The target is a DUF952 domain-containing protein from Devosia. Its site combines short helical stretches with neighboring loops, offering nonpolar surfaces, polar side chains and exposed backbone to a 71-residue minibinder with two helices.

Target sequence: MVYKIVSPGVWRLAQSSTAVPPMPVDQADGFIHLSTARQLNETLALHFAGRSEVVLLAVITSQIAGDLKWETSRGGDLFPHLYGVLPSQAIAWHQQIAVAVDGTCALPERVR

Starting binder: NREELEEILERLYKLRKFYFDMEDLFFVYAFAAQEAGDTSAEKILRDKVYRIYYRIIDVKREIRKVERLLQ

Modelled complex:
């Protein structure tokens, strides 16, 4: 399982579409940013601090394997990058979460 | 002084939230324009999203500066 964090607007569009639209950062960088479970807290703190409503998407890795690359990011760690479409059918579950102004967030227990 | 820095930080947090909300709103409108085949409106709205995206980066940078001064 890998994870995507989207805005409420993007998630609303995804529910009526065959694909999850890229976030503005994904369009700017040219691939869809994903996270492992272990990477989520840091990603939320660095990029989503103060967003009272985001949607966490659990992505079935086998459904995107053909376009998934593991690449070094600024931490030196490998991050999953999707060079392709994120199909709406690849989403196993979703949950709205809030990220505090300091970047802290209570993740669902099923994020493991 | 510390009180002034804390006031600046609170205003920056509110500005960050405002730009987050505007980014999402314009992105949804850009998608609606795309579905309607209105390529002129789509371009204008996507340009607004692009500019807001970089404004958010600037605001985050200012927040980090103020947070370091308060440590």
């Amino acid at each position: 399982m890998v994870y995507k964090i989207v805005s409420p607007g993007v998630w609303r569009l995804a529910q009526s579409s065959t694909a999850v639209p890229p976030m503005p950062v994904d369009q700017a960088d040219g691939f869809i940013h994903l996270s492992t479970a272990r990477q989520l807290n840091e990603t939320l703190a660095l990029h989503f601090a103060g967003r009272s409503e985001v949607v966490l998407l659990a992505v079935i890795t086998s459904q995107i394997a053909g376009d998934l690359k593991w690449e070094t990011s600024r931490g030196g760690d490998l991050f999953p990058h999707l060079y392709g479409v994120l199909p709406s059918q690849a989403i196993a579950w979703h949950q709205q979460i809030a990220v505090a102004v300091d970047g802290t967030c209570a993740l669902p227990e099923r994020v493991r | 002084n510390r009180e002034e820095l804390e006031e600046i930080l609170e205003r920056l947090y509110k500005l960050r939230k405002f730009y987050f909300d505007m980014e999402d709103l314009f992105f949804v409108y850009a998608f609606a324009a795309q579905e309607a085949g209105d390529t002129s409106a789509e371009k204008i709205l996507r340009d607004k999203v692009y500019r807001i995206y970089y404004r958010i980066i600037d605001v985050k940078r200012e927040i980090r500066k103020v947070e370091r001064l308060l440590q």

All structures and binding changes here are computed predictions, not laboratory measurements. Each variant is made from the working design, the best so far, and compared with it. Residues belong to the binder unless identified as the target's.

Q: What does Y to F at position 50, in the second helix, do?

A: Predicted affinity is about the same. Y50 has no steady contact, while F50 rests against target A28. That small nonpolar contact brings no evident benefit, and Y50 stays.

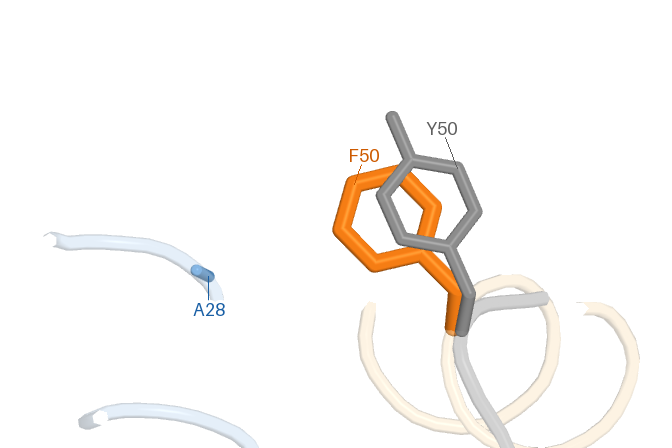
Y to F at position 50 near target A28, with the old side chain gray, the new one orange and target residues blue. Only one of the repeated predictions is pictured each time, with dashes for its possible hydrogen bonds; only those that persist from model to model count as bonds in the text.

Q: What about D to H at position 24, in the first helix?

A: Predicted affinity is far lower. D24 hydrogen bonds to target S7 and the backbone of target G9, whereas the H24 variant cannot be placed reliably on the target. A bulky, mostly neutral ring probably substitutes poorly for a compact carboxylate. D24 stays.

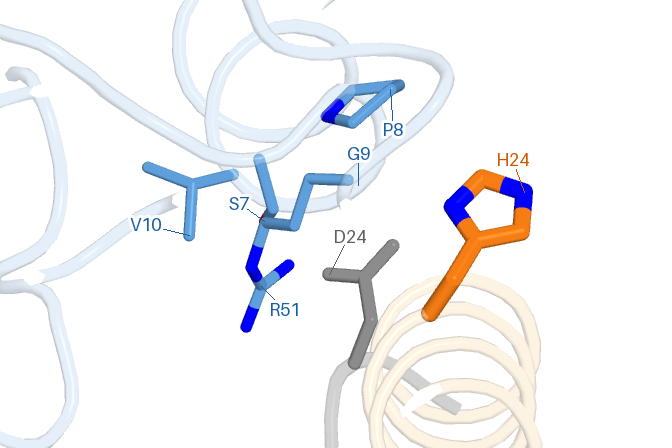
D to H at position 24, with target S7, G9 and R51.

Q: How does F to N at position 27, in the first helix, fare?

A: It is predicted to strengthen binding. F27 lies against target V10, L13 and P21; N27 instead touches target P24 and hydrogen bonds to target Q27. Meanwhile F31 gains target P21 and P22, and R46 bonds to target Q27. The smaller side chain may let its neighbors settle closer. N27 joins the working design.

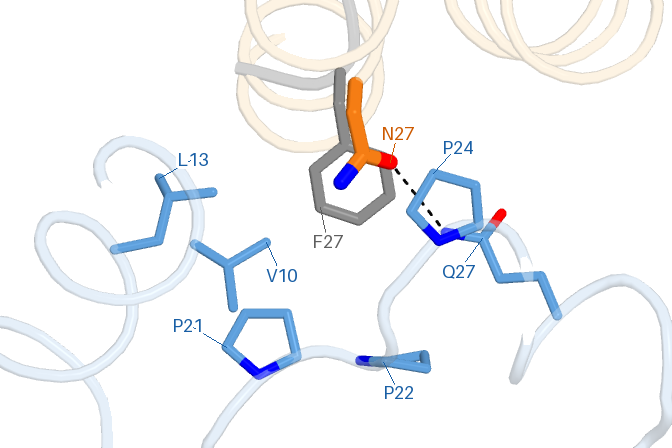
F to N at position 27, with target V10, L13, P21, P24 and Q27.

Q: What follows from F to L at position 20, in the first helix?

A: Predicted affinity is lower. Both side chains touch target R51, but with leucine, D24 loses its bond to the target G9 backbone. A flat ring may support this region better than a branched chain. F20 stays.

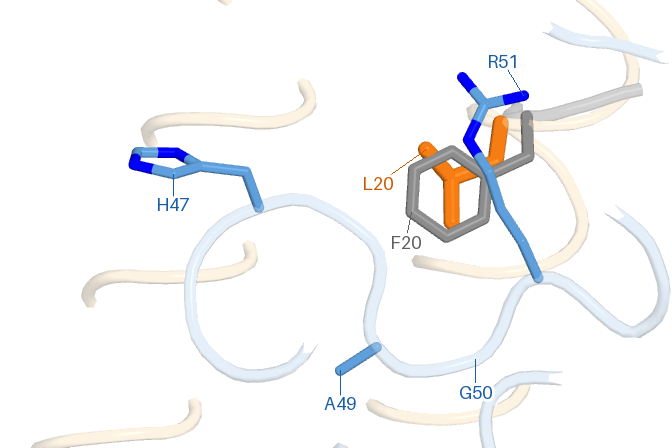
F to L at position 20, with target A49, G50 and R51.

Q: And F to Y at position 31, in the first helix?

A: Predicted affinity is higher. The ring still meets target L13 and P21, and Y31 adds hydrogen bonds to target Q27 and the target P22 backbone. The hydroxyl likely finds polar partners at the edge of a nonpolar patch. Y31 is carried forward.

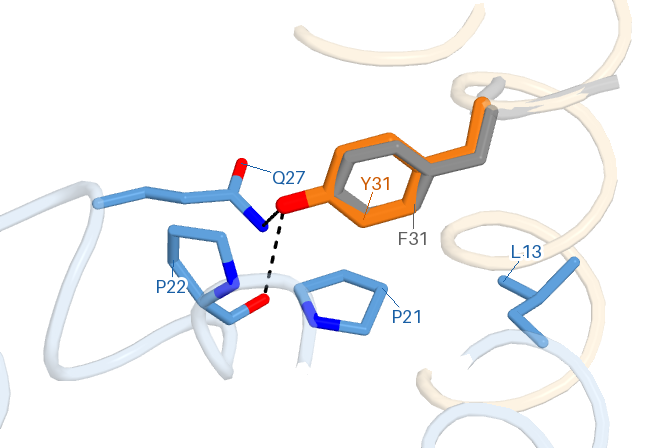
F to Y at position 31, with target L13, P21, P22 and Q27.

Q: What happens with F to Y at position 20 plus Y to K at position 29, both in the first helix?

A: The pair is predicted to strengthen binding. Y20 keeps the contact with target R51, adds target G50 and hydrogen bonds to the target A49 backbone. Position 29 has no steady contact before or after. Y20 is the more obvious explanation, but this variant cannot separate the two. Both are kept.

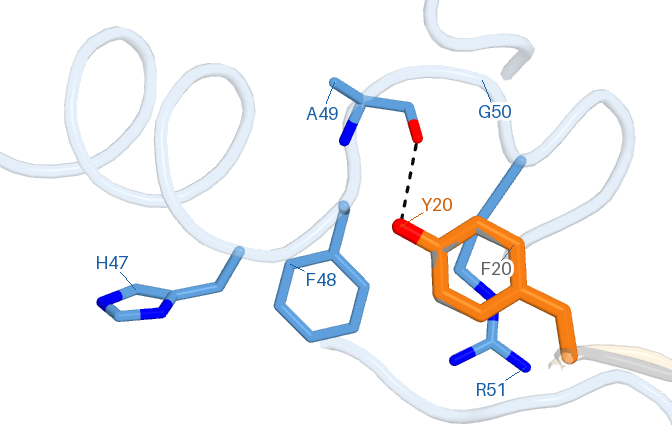
F to Y at position 20, with target A49, G50 and R51.

Q: How does D to E at position 24 compare?

A: Predicted affinity is essentially unchanged. E24 preserves the hydrogen bonds to target S7 and G9, suggesting that a slightly longer side chain fits if it still ends in a carboxylate. D24 remains.

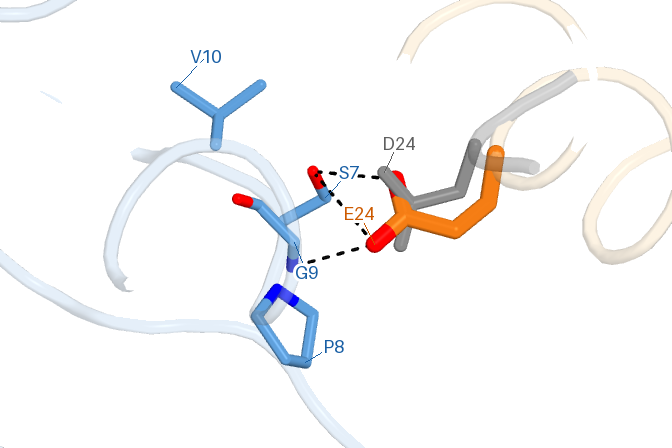
D to E at position 24, with target S7 and G9.

Q: What does E to R at position 4, early in the first helix, do?

A: Predicted binding holds level. Neither residue touches the target steadily, so the reversed charge probably has nothing to act on. E4 remains.

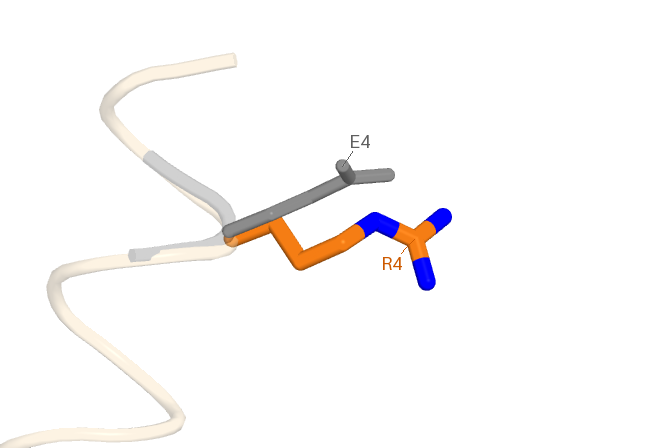
E to R at position 4, with no target residue close enough to draw.

Q: What about Y to I at position 53, in the second helix?

A: Predicted affinity is about the same. Y53 covers target P24, V25 and A28, while I53 reaches only the proline. Y50 gains a bond to target Q27 as N27 loses its own, and V28 leaves target L13. The gain may offset the losses. Y53 stays.

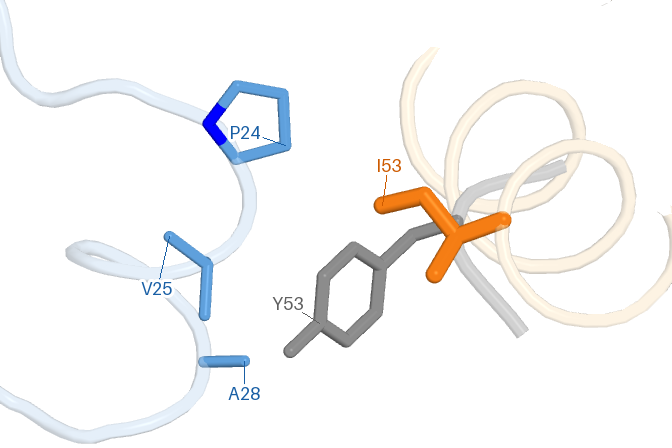
Y to I at position 53, with target P24, V25 and A28.

Q: How does D to H at position 24 fare in the current working design?

A: Again, predicted affinity is far lower, and no dependable binding arrangement emerges. The substitutions adopted since apparently cannot replace the bonds from D24 to target S7 and G9. The variant is dropped.

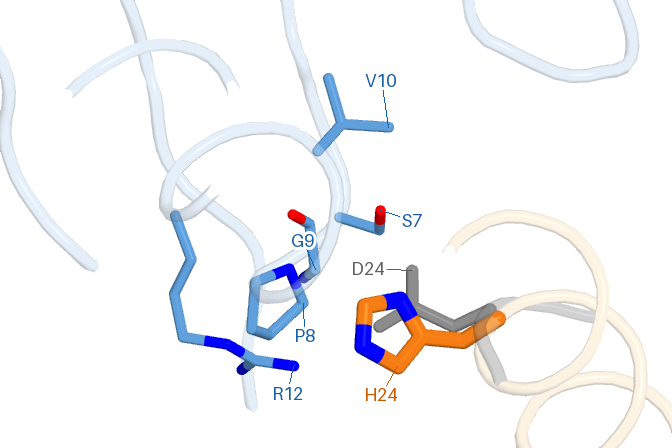
D to H at position 24, laid onto the earlier design's pose, with target S7, G9 and R12.

Q: What comes of Y to Q at position 20 with E to T at position 23, in the first helix?

A: They are predicted to weaken binding greatly, leaving the binder's placement uncertain. They remove the ring lying against target G50 and R51, and the glutamate that touches target P24 and forms a salt bridge with target R51. Either loss could matter. Neither substitution is kept.

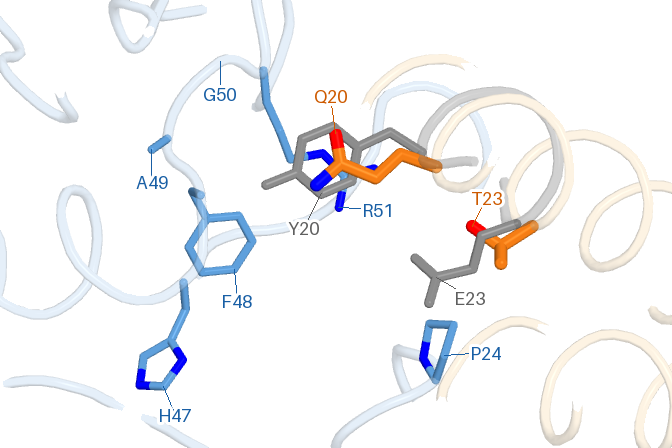
Y to Q at position 20 and E to T at position 23, laid onto the earlier design's pose, with target P24, A49, G50 and R51.

Q: And D to N at position 24?

A: Predicted affinity is lower. N24 bonds to target R51 instead of target S7 and G9. Asparagine is nearly the size of aspartate but neutral, so the carboxylate itself seems important. D24 stays.

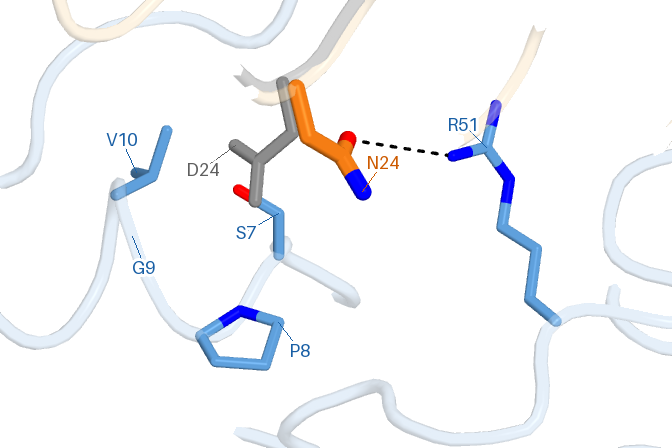
D to N at position 24, with target S7, G9 and R51.

Q: What do Y to K at position 13 and Y to F at position 20, in the first helix, do together?

A: They are predicted to weaken binding. Y13 rests on target V101, which K13 only grazes. F20 still meets target G50 and R51 but lacks the hydroxyl that bonds to target A49. Both losses may contribute, and both tyrosines stay.

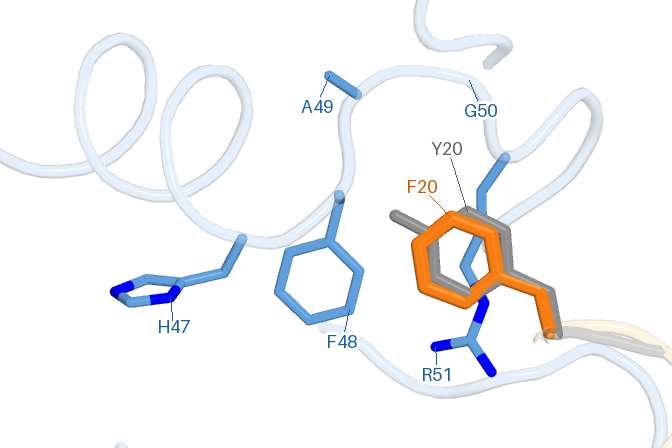
Y to F at position 20, with target A49, G50 and R51.

Q: How does Y to W at position 20 with Y to M at position 53 fare?

A: Predicted affinity is higher. W20 lies against target G50 and R51 without the bond to target A49, and M53 covers target P24, V25 and A28 as tyrosine did. R16 loses its packing on target A49 and its bond to target V101, and E23 loses its salt bridge. These contacts do not explain the gain, though the broader ring or flexible methionine might fit more snugly. Both enter the working design.

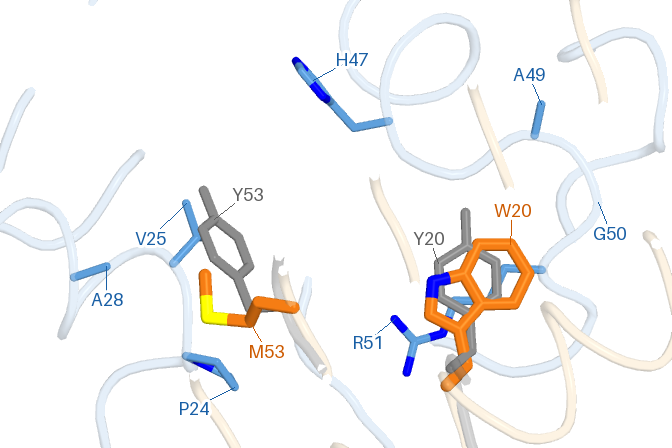
Y to W at position 20 and Y to M at position 53, with target P24, V25, A28, G50 and R51.

Q: What about R to E at position 46 with K to F at position 60, in the second helix?

A: Predicted affinity is far lower, and the binder sits differently. R46 bonds to target Q27 and K60 to the target H47 backbone. In the new arrangement, E46 touches target L13 and forms a salt bridge with target R12, while F60 meets target P24 and V25. Losing two hydrogen bond donors may unseat the helix. Both substitutions are discarded.

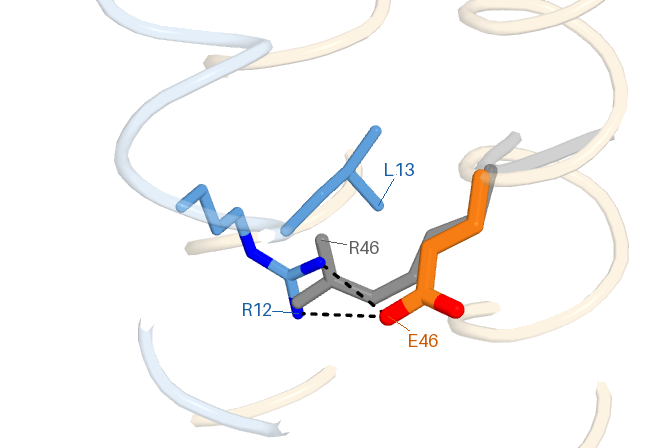
R to E at position 46, with the old binder laid onto the new pose beside target R12 and L13.

Q: What follows from D to Q at position 24 with R to Q at position 46?

A: The pair is predicted to weaken binding sharply, and no convincing complex forms. It replaces the charged partners of target S7, G9 and Q27. Other neutral residues at position 24 also lower predicted affinity, but the share due to Q46 is unknown. Neither is kept.

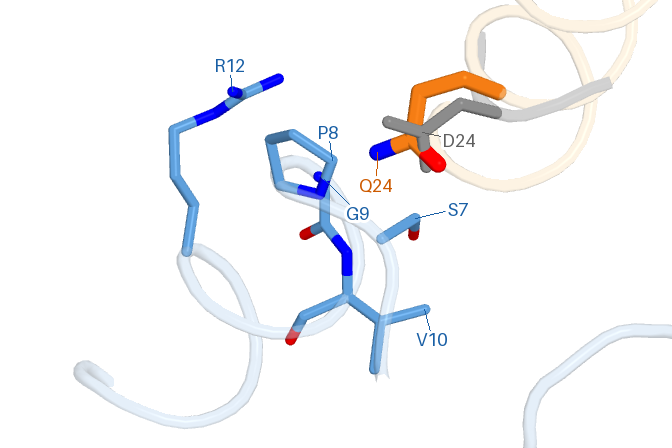
D to Q at position 24, laid onto the earlier design's pose, with target S7, G9 and R12.

Q: What do E to R at position 7, in the first helix, and W to Y at position 20 do?

A: Predicted affinity barely moves. Position 7 makes no steady contact either way. Y20 keeps target R51, leaves target G50 and bonds to the target H47 backbone, while K60 loses that bond and Y31 loses its packing on target P22. R16 and E23 recover their earlier contacts. Either ring seems acceptable alongside M53, and the working design stands.

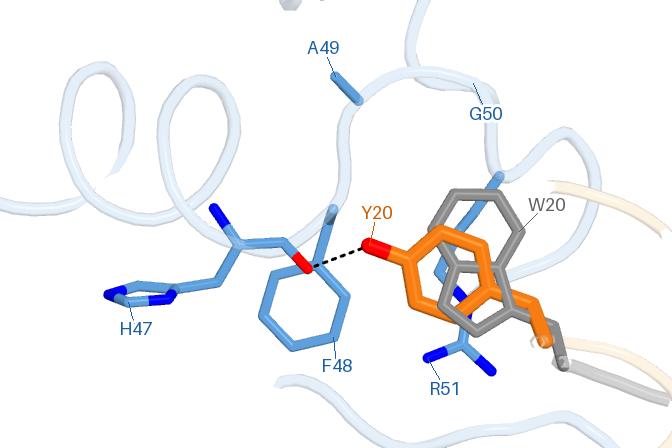
W to Y at position 20, with target H47, G50 and R51.

Q: How does R to M at position 16, in the first helix, compare?

A: Predicted affinity is about the same. R16 bonds to the target A49 backbone, whereas M16 has no steady contact, so that bond appears dispensable here. R16 remains.

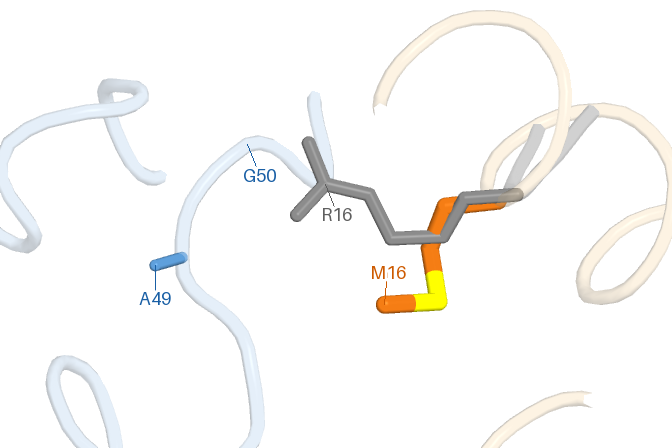
R to M at position 16, with target A49 and G50.

The best design carries W20, N27, K29, Y31 and M53. Its interface is confidently modelled, and its predicted affinity is far higher than the starting binder's.

Final binder: NREELEEILERLYKLRKFYWDMEDLFNVKAYAAQEAGDTSAEKILRDKVYRIMYRIIDVKREIRKVERLLQ

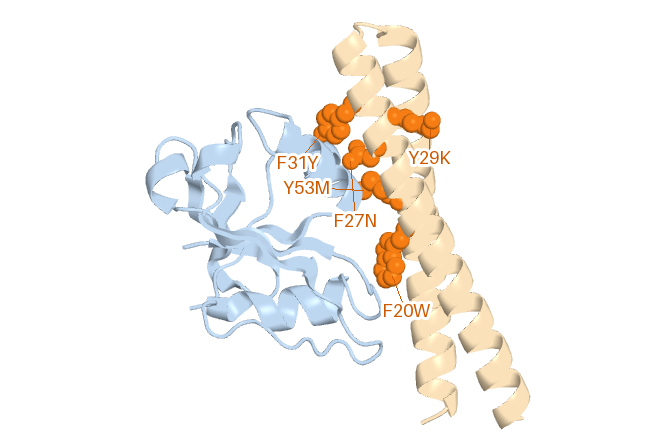
The final complex, with the target pale blue, the binder pale orange and side chains that differ from the start as orange spheres.

For this target, the predictions favor a carboxylate at binder position 24, D or E, facing target S7 and G9. They favor W or Y at position 20 against target R51, a small polar N over F at position 27, and Y at position 31, combining packing on target L13 and P21 with hydrogen bonds to target P22 and Q27. Position 53 accepts varied hydrophobic side chains over target P24, with methionine in the best design.

Y13, E23, R46 and K60 are worth preserving, although each is replaced only alongside another substitution. Positions 4, 7, 16 and 50 tolerate the changes tried. The predictions argue against neutral residues at position 24, giving up the aromatic ring at position 20, and removing both positive charges at positions 46 and 60.